# Reading a minibinder's interface, one side chain at a time

The target is an anti-sigma factor antagonist, and the binder is a helical miniprotein of 74 residues.

Target sequence: MVTRPSSPCPSLSPYRTRTGAPVSDQSLTLTTHHHPAGVWVLTVSGELDHHTSPRFREALNEITLSTDTGLVLELSGLTYCDSTGITVLVTAYQRAQASGTELNVAGASPHLLRLFGVVGLDQVFTLQLTTEHAIAALRS

Starting design: SLEEVLRETRRFIDEAPSVEDKLRLVSLFAHYLDARAALDEEMFLAAAREVGGDSPSFKRLEARLLEALRELGQ

Backbone model:
């Protein structure tokens, strides 16, 4: 099996400016898991935009946040994120901060990390390579 | 240019005094990018009101982004 190299730094447009195409509610998959270490893991797959953001908010509302818990946003499956997507990720951080819950982000793709850098989220989020790294960091 | 606006926005975010201020600036800029793509000033102003920042740094960035949007519409 041969993998082709991709451009090291393509345009950030797919994460910031998604235009024209219809987006269905079926384009986002969310799962919530309470890890035995006392950490909630919210796994996000697909697209975060104005069509799907209500489902993200609902999933977030179902998580009990407190000083005794951590929260991991697992973003390895996130394939599209526009301004509404950025806003709901910010909301998750604000909710965690208000509840005394420490939030880590895990698995963000190189494209998503560059979007975070463009909008400044890299200065706010604690970014971890994997969910396991994030859980370990939250337990230390 | 967008590069110039990006550079200025990152400076505003870096200089903001608190995490809460930084988060509001991030949200504001994300909405600017959508409003820029749509060339829709009212979209940006509505989003800015919804984000609801009152800090000097928020007001300064809001004014700068509105200026950039208006220049683009020329």
């Amino acid at each position: 099996m041969v993998t082709r190299p991709s451009s090291p730094c393509p345009s950030l447009s797919p994460y910031r400016t998604r235009t024209g195409a219809p987006v269905s509610d079926q384009s986002l998959t969310l799962t919530t898991h309470h890890h035995p270490a006392g950490v909630w893991v919210l796994t996000v797959s697909g697209e975060l935009d104005h069509h799907t953001s209500p489902r993200f908010r609902e999933a977030l509302n179902e998580i009990t946040l407190s000083t005794d818990t951590g929260l991991v946003l697992e973003l390895s499956g996130l394939t599209y994120c526009d301004s509404t997507g950025i806003t709901v990720l910010v909301t998750a951080y604000q909710r965690a901060q208000a509840s005394g819950t420490e939030l880590n982000v895990a698995g963000a793709s190189p494209h998503l990390l560059r979007l975070f850098g463009v909008v400044g989220l890299d200065q706010v989020f604690t970014l971890q390579l994997t969910t396991e790294h994030a859980i370990a960091a939250l337990r230390s | 240019s967008l590069e110039e606006v990006l550079r200025e926005t990152r400076r505003f975010i870096d200089e903001a005094p608190s995490v809460e201020d930084k988060l509001r600036l991030v949200s504001l800029f994300a909405h600017y990018l959508d409003a820029r793509a749509a060339l829709d000033e009212e979209m940006f102003l509505a989003a800015a009101r919804e984000v609801g920042g009152d800090s000097p740094s928020f007001k300064r960035l809001e004014a700068r982004l509105l200026e950039a949007l208006r220049e683009l519409g020329q």

Every structure and outcome here comes from computation, with nothing measured at the bench.

The starting design rests mainly on its second helix. There, Leu23 sits against target Val90, Tyr93, Gln94 and Val124, while the binder's Val26 and Phe29 cover the target stretch from Val118 to Leu121. Farther along, binder Ala30, His31 and Asp34 meet the patch around target Ser83, Ile86 and Thr87. From the first helix, Leu6 touches target Val118, and Arg10 makes a salt bridge with target Asp122 and a hydrogen bond to the backbone of target Gly117.

Each round applies its mutations to the running best version of the binder.

## Round 1: p.Ala30Leu

Binder Ala30, in helix 2, lies against target Ser83 and Ile86. What does a larger hydrophobic side chain do here?

Prediction: The variant is expected to be a weaker binder, and the starting design stays. No reliable pose emerges, but leucine may need more room than this spot offers.

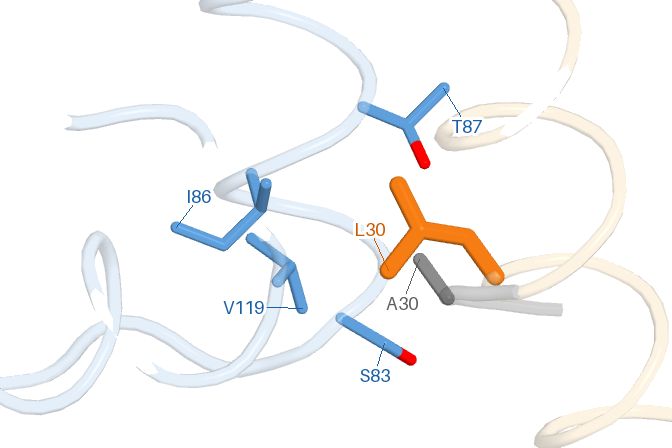
Binder p.Ala30Leu, with the old side chain gray, the new one orange, and target Ser83, Ile86, Thr87 and Val119 blue. Only one of the repeated predictions is pictured each time, with dashes for its possible hydrogen bonds; only those that persist from model to model count as bonds in the text.

## Round 2: p.Val26Ser

A turn away, binder Val26 contacts target Val119, Gly120 and Leu121. How does a small, polar serine compare?

Prediction: It is predicted to be highly advantageous and enters the running best. Ser26 still touches target Leu121 and hydrogen-bonds to the backbone of target Val119, while binder Asp14 gains a hydrogen bond to target Gln123. The hydroxyl probably satisfies a backbone group that valine could only cover.

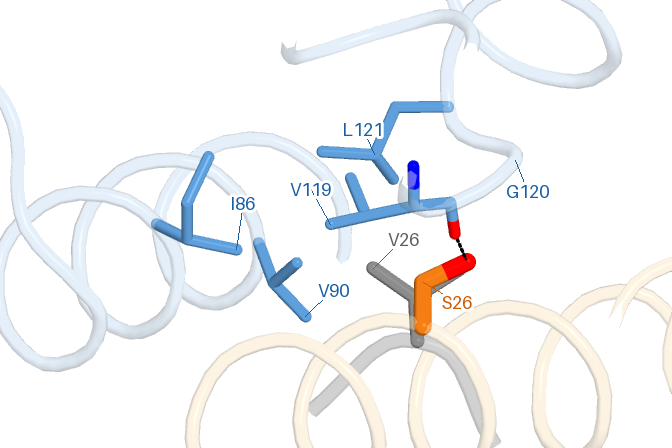
Binder p.Val26Ser among target Ile86, Val90, Val119, Gly120 and Leu121.

## Round 3: p.Ile13Thr

Binder Ile13, in helix 1, only grazes target Val119, Gly120 and Gln123. What happens with threonine?

Prediction: The mutation is predicted to be damaging and is dropped. Thr13 has no lasting target contact, although binder Ser26 now presses against target Val119. The contacts explain little; isoleucine may help support the binder's own fold.

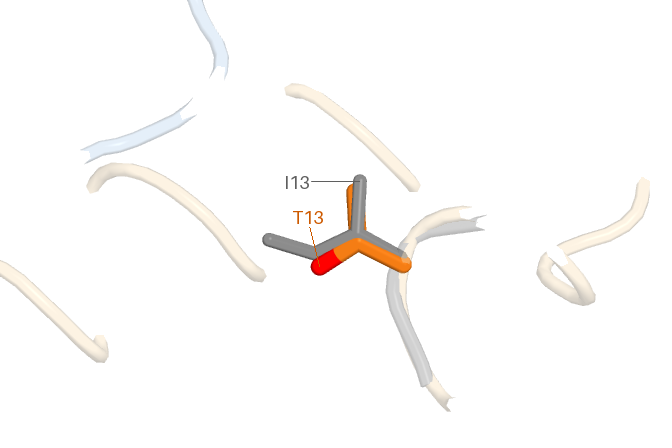
Binder p.Ile13Thr, with the old binder overlaid on the new pose and no target residue near enough to draw.

## Round 4: p.His31Phe and p.Lys59Gln

Binder His31 leans on target Ser83 and hydrogen-bonds to both it and Thr87. Binder Lys59, in helix 4, has no regular partner on the target. How does replacing both play out?

Prediction: A weaker binder is expected, so neither is kept. Phe31 still touches target Ser83 but cannot form the hydrogen bonds, and Gln59 stays out of the interface. Lost polar contacts are a plausible cause, though the two mutations are not separated.

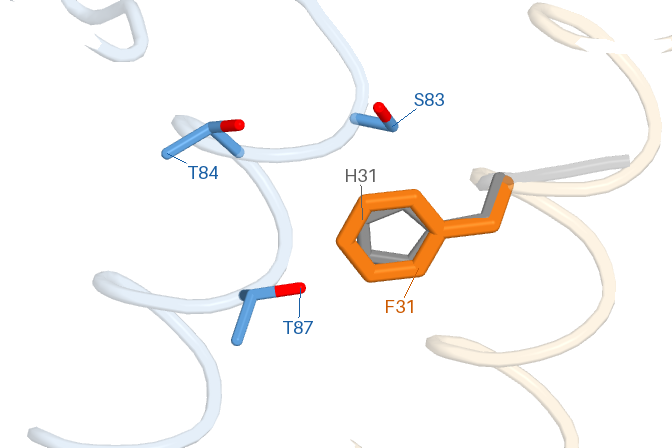
Binder p.His31Phe beside target Ser83, Thr84 and Thr87.

## Round 5: p.Leu23Val and p.Leu33Asp

On binder helix 2, Leu23 nestles against target Val90, Tyr93 and Val124, while Leu33 brushes target Val118 and Val119. What if one is shortened and the other charged?

Prediction: The pair is predicted to be severely damaging and is discarded. The binder cannot be placed with confidence. Valine may fall short of the hydrophobic patch, aspartate may be costly beside nonpolar groups, or both.

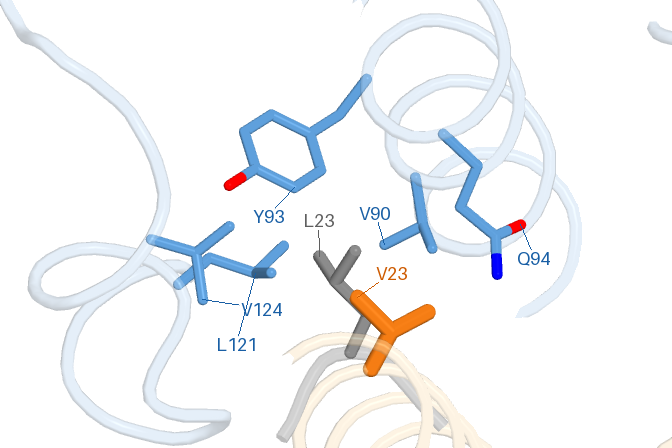
Binder p.Leu23Val with target Val90, Tyr93, Gln94, Leu121 and Val124.

## Round 6: p.Asp14Ala and p.Ser27Ile

Binder Asp14, in helix 1, hydrogen-bonds to target Gln123, as binder Ser27, in helix 2, does to target Thr87. What comes of making both nonpolar?

Prediction: This variant is expected to be a stronger binder and becomes the running best. Ile27 settles against target Thr87 and Val90. Ala14 only skims target Gln123, and binder His31 loses its bond to Thr87. The added hydrophobic packing may outweigh the lost hydrogen bonds, but the credit belongs to the pair.

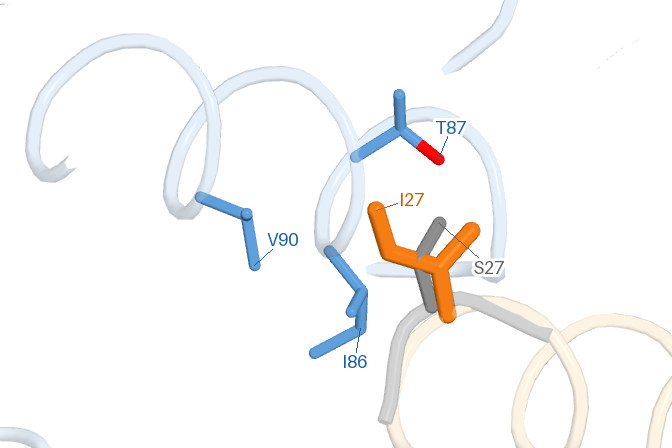
Binder p.Ser27Ile next to target Ile86, Thr87 and Val90.

## Round 7: p.Leu33His and p.Asp34Glu

Binder Leu33 lightly touches target Cys9, Val118 and Val119. Its neighbor Asp34 hydrogen-bonds to the side chain and backbone of target Ser83, near the like charge of target Asp82. How do histidine and glutamate fare?

Prediction: A much weaker binder is expected, and the running best holds. His33 meets target Ser11 and Leu12. Glu34 keeps the hydrogen bonds and the acidic neighbor while packing against target Leu12 and Ser83. These contacts do not explain the drop, though position 33 may prefer a nonpolar residue.

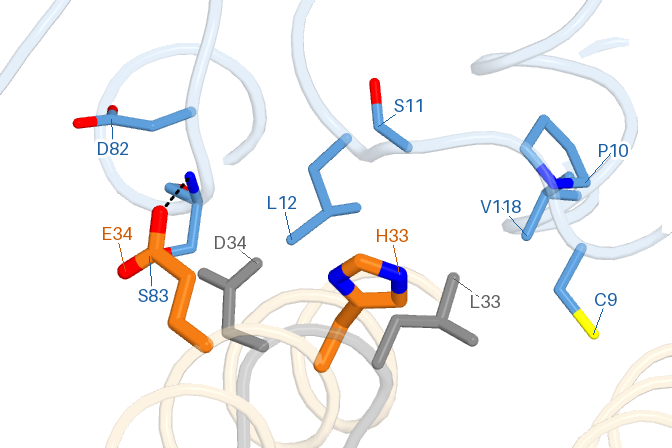
Binder p.Leu33His and p.Asp34Glu with target residues including Ser11, Leu12, Asp82, Ser83 and Val118.

## Round 8: p.Val19Lys

Early in helix 2, binder Val19 makes glancing contact with target Tyr93 and Val124. What does a long, charged lysine change?

Prediction: Lysine is predicted to be damaging, so valine stays. Lys19 both lies along target Tyr93 and hydrogen-bonds to it, leaving the result unexplained by contacts alone. Drawing its charge partly out of water could cost more than it returns.

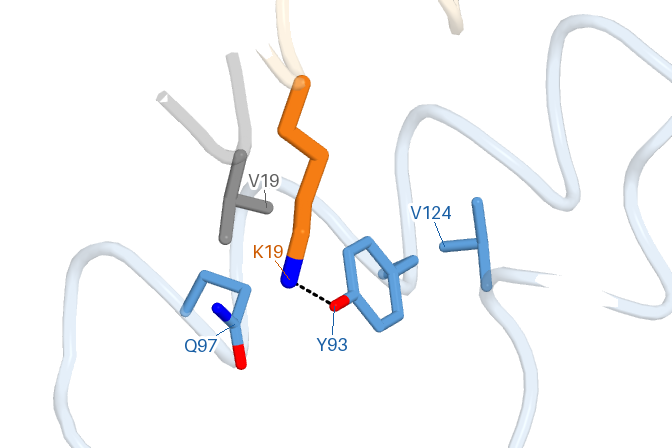
Binder p.Val19Lys near target Tyr93, Gln97 and Val124.

## Round 9: p.Lys22Ala

Binder Lys22, also in helix 2, just reaches target Gln123 and Val124. What follows from trimming it to alanine?

Prediction: The trimmed variant is expected to be a weaker binder and is set aside. Ala22 has no consistent target contact. Lysine's long chain may usefully cover the rim of the interface.

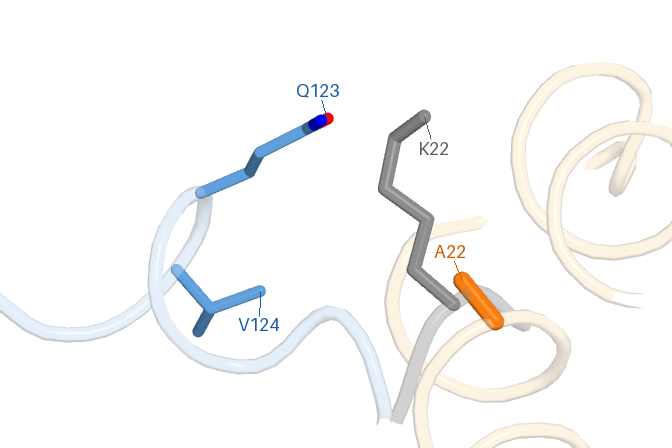
Binder p.Lys22Ala alongside target Gln123 and Val124.

## Round 10: p.Ala14Thr and p.His31Asn

Binder Ala14 grazes target Gln123, and binder His31 touches and hydrogen-bonds to target Ser83. How do two compact polar replacements perform?

Prediction: Together they are predicted to be advantageous, and both carry forward. Thr14 hydrogen-bonds to target Gln123, Asn31 preserves the bond to target Ser83, and the binder shifts on the target. The gain could come from either mutation or from the adjusted seating.

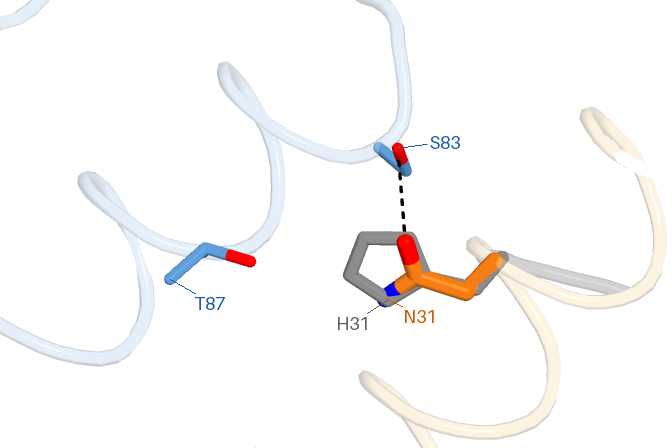
Binder p.His31Asn with target Ser83 and Thr87.

## Round 11: p.Phe29Met

The ring of binder Phe29 covers target Val118 and Val119. What happens when flexible methionine takes its place?

Prediction: The result is expected to be a stronger binder and takes over as the running best. Met29 contacts the same valines, while binder Leu33 now packs against target Val118 and binder Asp34 against target Ser83. Removing the rigid ring probably lets helix 2 sit more snugly.

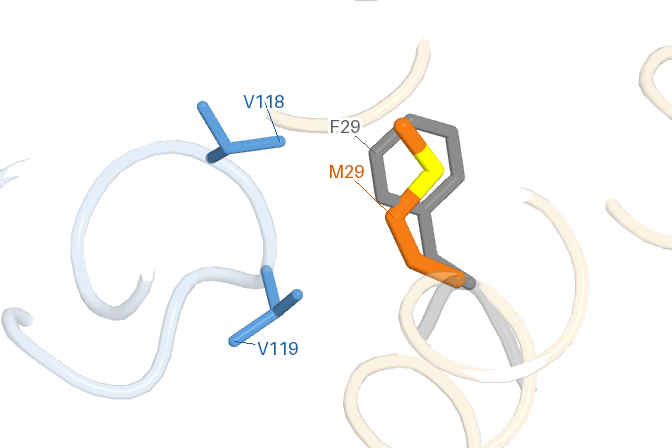
Binder p.Phe29Met facing target Val118 and Val119.

## Round 12: p.Met29Val

Binder Met29 now spans target Val118 and Val119. How does a shorter, branched valine compare?

Prediction: Valine is predicted to be tolerated, with no clear change, so methionine remains. Val29 contacts only target Val119, and binder Leu33 loses its packing with target Val118. Avoiding the bulky ring may matter more here than touching both valines.

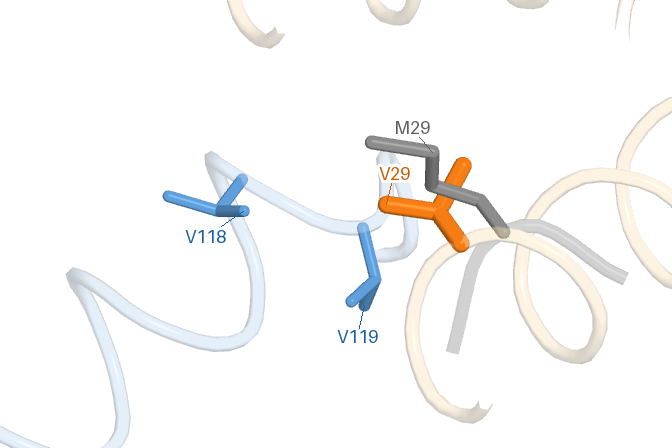
Binder p.Met29Val beside target Val118 and Val119.

## Round 13: p.Val19Trp and p.Ala30Tyr

Binder Val19 skims target Tyr93 and Val124, while binder Ala30 abuts target Ser83 and Ile86. What do aromatic residues do at these positions?

Prediction: The combination is predicted to be very damaging and is not kept. It yields no trustworthy pose. Crowding at position 30 would agree with round 1, although the tryptophan may contribute.

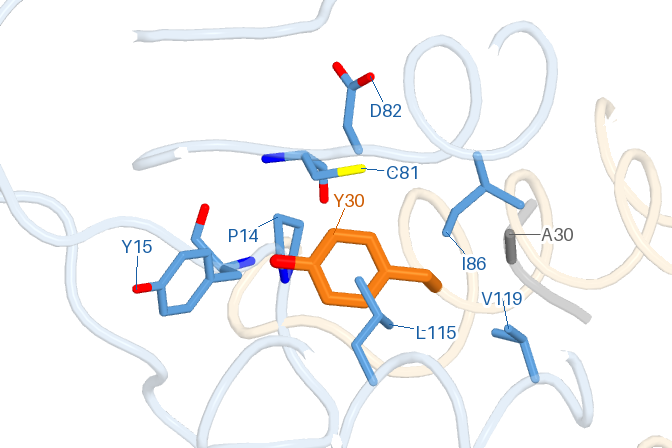
Binder p.Ala30Tyr, overlaid on the earlier design's pose, with target residues including Tyr15, Asp82, Ile86, Leu115 and Val119.

## Round 14: p.Phe12Ile and p.Thr14Asn

In binder helix 1, Phe12 has no persistent target contact, and Thr14 hydrogen-bonds to target Gln123. What is the effect of changing both?

Prediction: The pair is predicted to be tolerated, about level with the running best, which stays. Ile12 remains off the interface, and Asn14 only brushes target Gln123. That hydrogen bond seems dispensable, unless Ile12 offsets its loss.

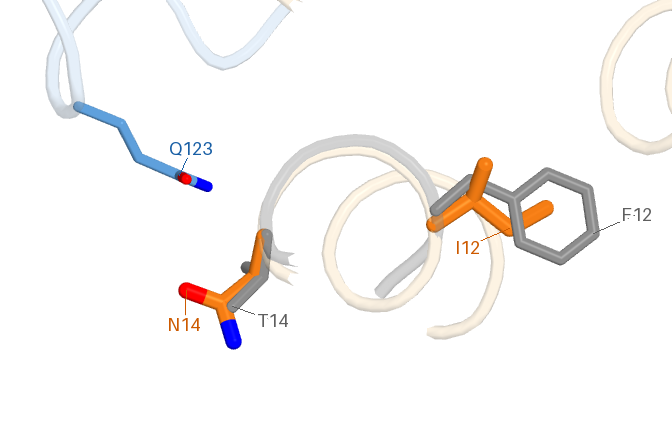
Binder p.Phe12Ile and p.Thr14Asn with target Gln123.

## Round 15: p.Ser26Trp

Binder Ser26 tucks against target Val119 and Leu121, hydrogen-bonding to the backbone of the former. What does tryptophan's broad ring do here?

Prediction: This is expected to be a far weaker binder, so serine stays. No dependable pose is found. The ring is probably too large for so close an approach, and the hydroxyl is gone too.

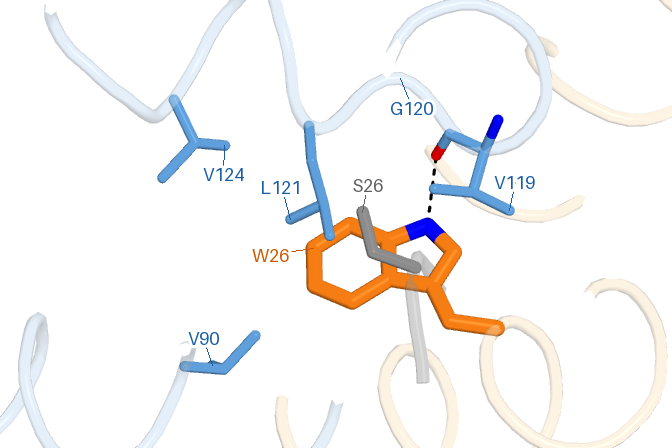
Binder p.Ser26Trp among target Val90, Val119, Gly120, Leu121 and Val124.

## Round 16: p.Ser26Phe

Binder Ser26 still sits against target Val119 and Leu121 with its hydrogen bond in place. What about a purely nonpolar ring?

Prediction: Phenylalanine is also predicted to be severely damaging and is rejected. The pose is again uncertain. Alongside valine and tryptophan, it suggests that this site favors a small hydrogen-bonding residue.

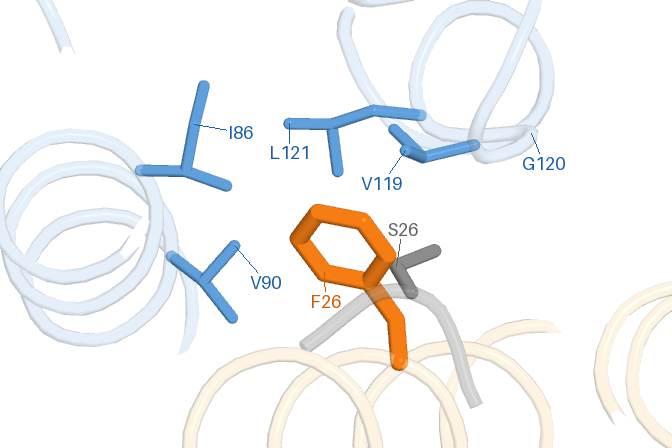
Binder p.Ser26Phe with target Ile86, Val90, Val119, Gly120 and Leu121.

## Round 17: p.Leu2Met

At the start of helix 1, binder Leu2 rests on target Leu12. How does methionine do?

Prediction: The swap is predicted to be tolerated, and with little difference between them, leucine is retained. Met2 also rests on target Leu12, so either hydrophobic chain seems to serve.

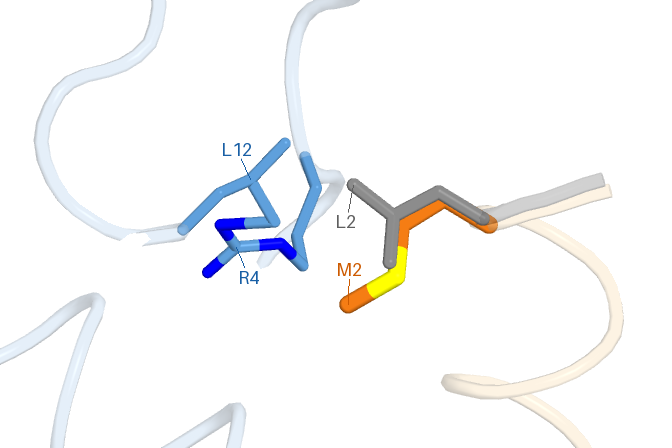
Binder p.Leu2Met near target Arg4 and Leu12.

## The overall best design

The best design comes from round 11 and is expected to be a far stronger binder than the start. Its net mutations are p.Asp14Thr, p.Val26Ser, p.Ser27Ile, p.Phe29Met and p.His31Asn, and its interface is modelled with confidence.

Final sequence: SLEEVLRETRRFITEAPSVEDKLRLSILMANYLDARAALDEEMFLAAAREVGGDSPSFKRLEARLLEALRELGQ

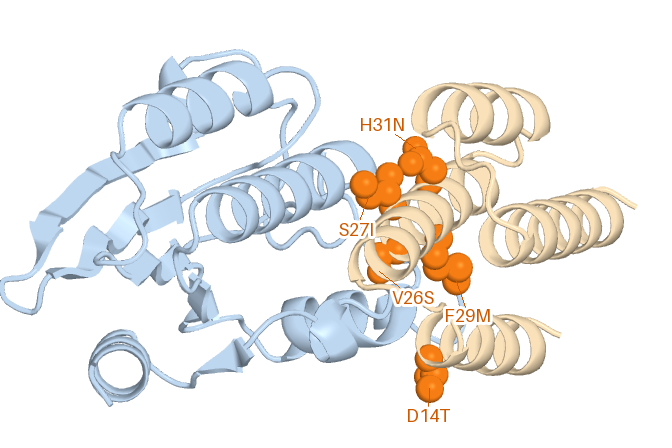
The whole final complex, with the target pale blue, the binder pale orange, and side chains that differ from the start as orange spheres.

## What this target wants

The predictions favor a helix with medium-sized hydrophobic side chains along its binding face. Binder Leu23 and Ile27 cover the patch around target Val90, while binder Met29 and Leu33 meet the region around target Val118. At position 29, methionine or valine is preferred to phenylalanine.

Between these, small residues do best: serine at binder position 26, hydrogen-bonded to the backbone of target Val119, and alanine at position 30, against target Ser83 and Ile86. Polar Asn31 and Asp34 on the binder supply hydrogen bonds to target Ser83.

Helix 1 adds hydrophobic contact through Leu2 and Leu6, plus a salt bridge from Arg10 to target Asp122, though no round tests positions 6 or 10. Binder positions 2 and 14 appear to allow some variation.

Above all, the predictions argue against bulk at binder positions 26 and 30. They also disfavor threonine at 13, lysine at 19 and alanine at 22, so even light contacts deserve care. Paired mutations caution, less conclusively, against shortening Leu23, removing hydrogen bonding at 31, or putting a polar residue at 33.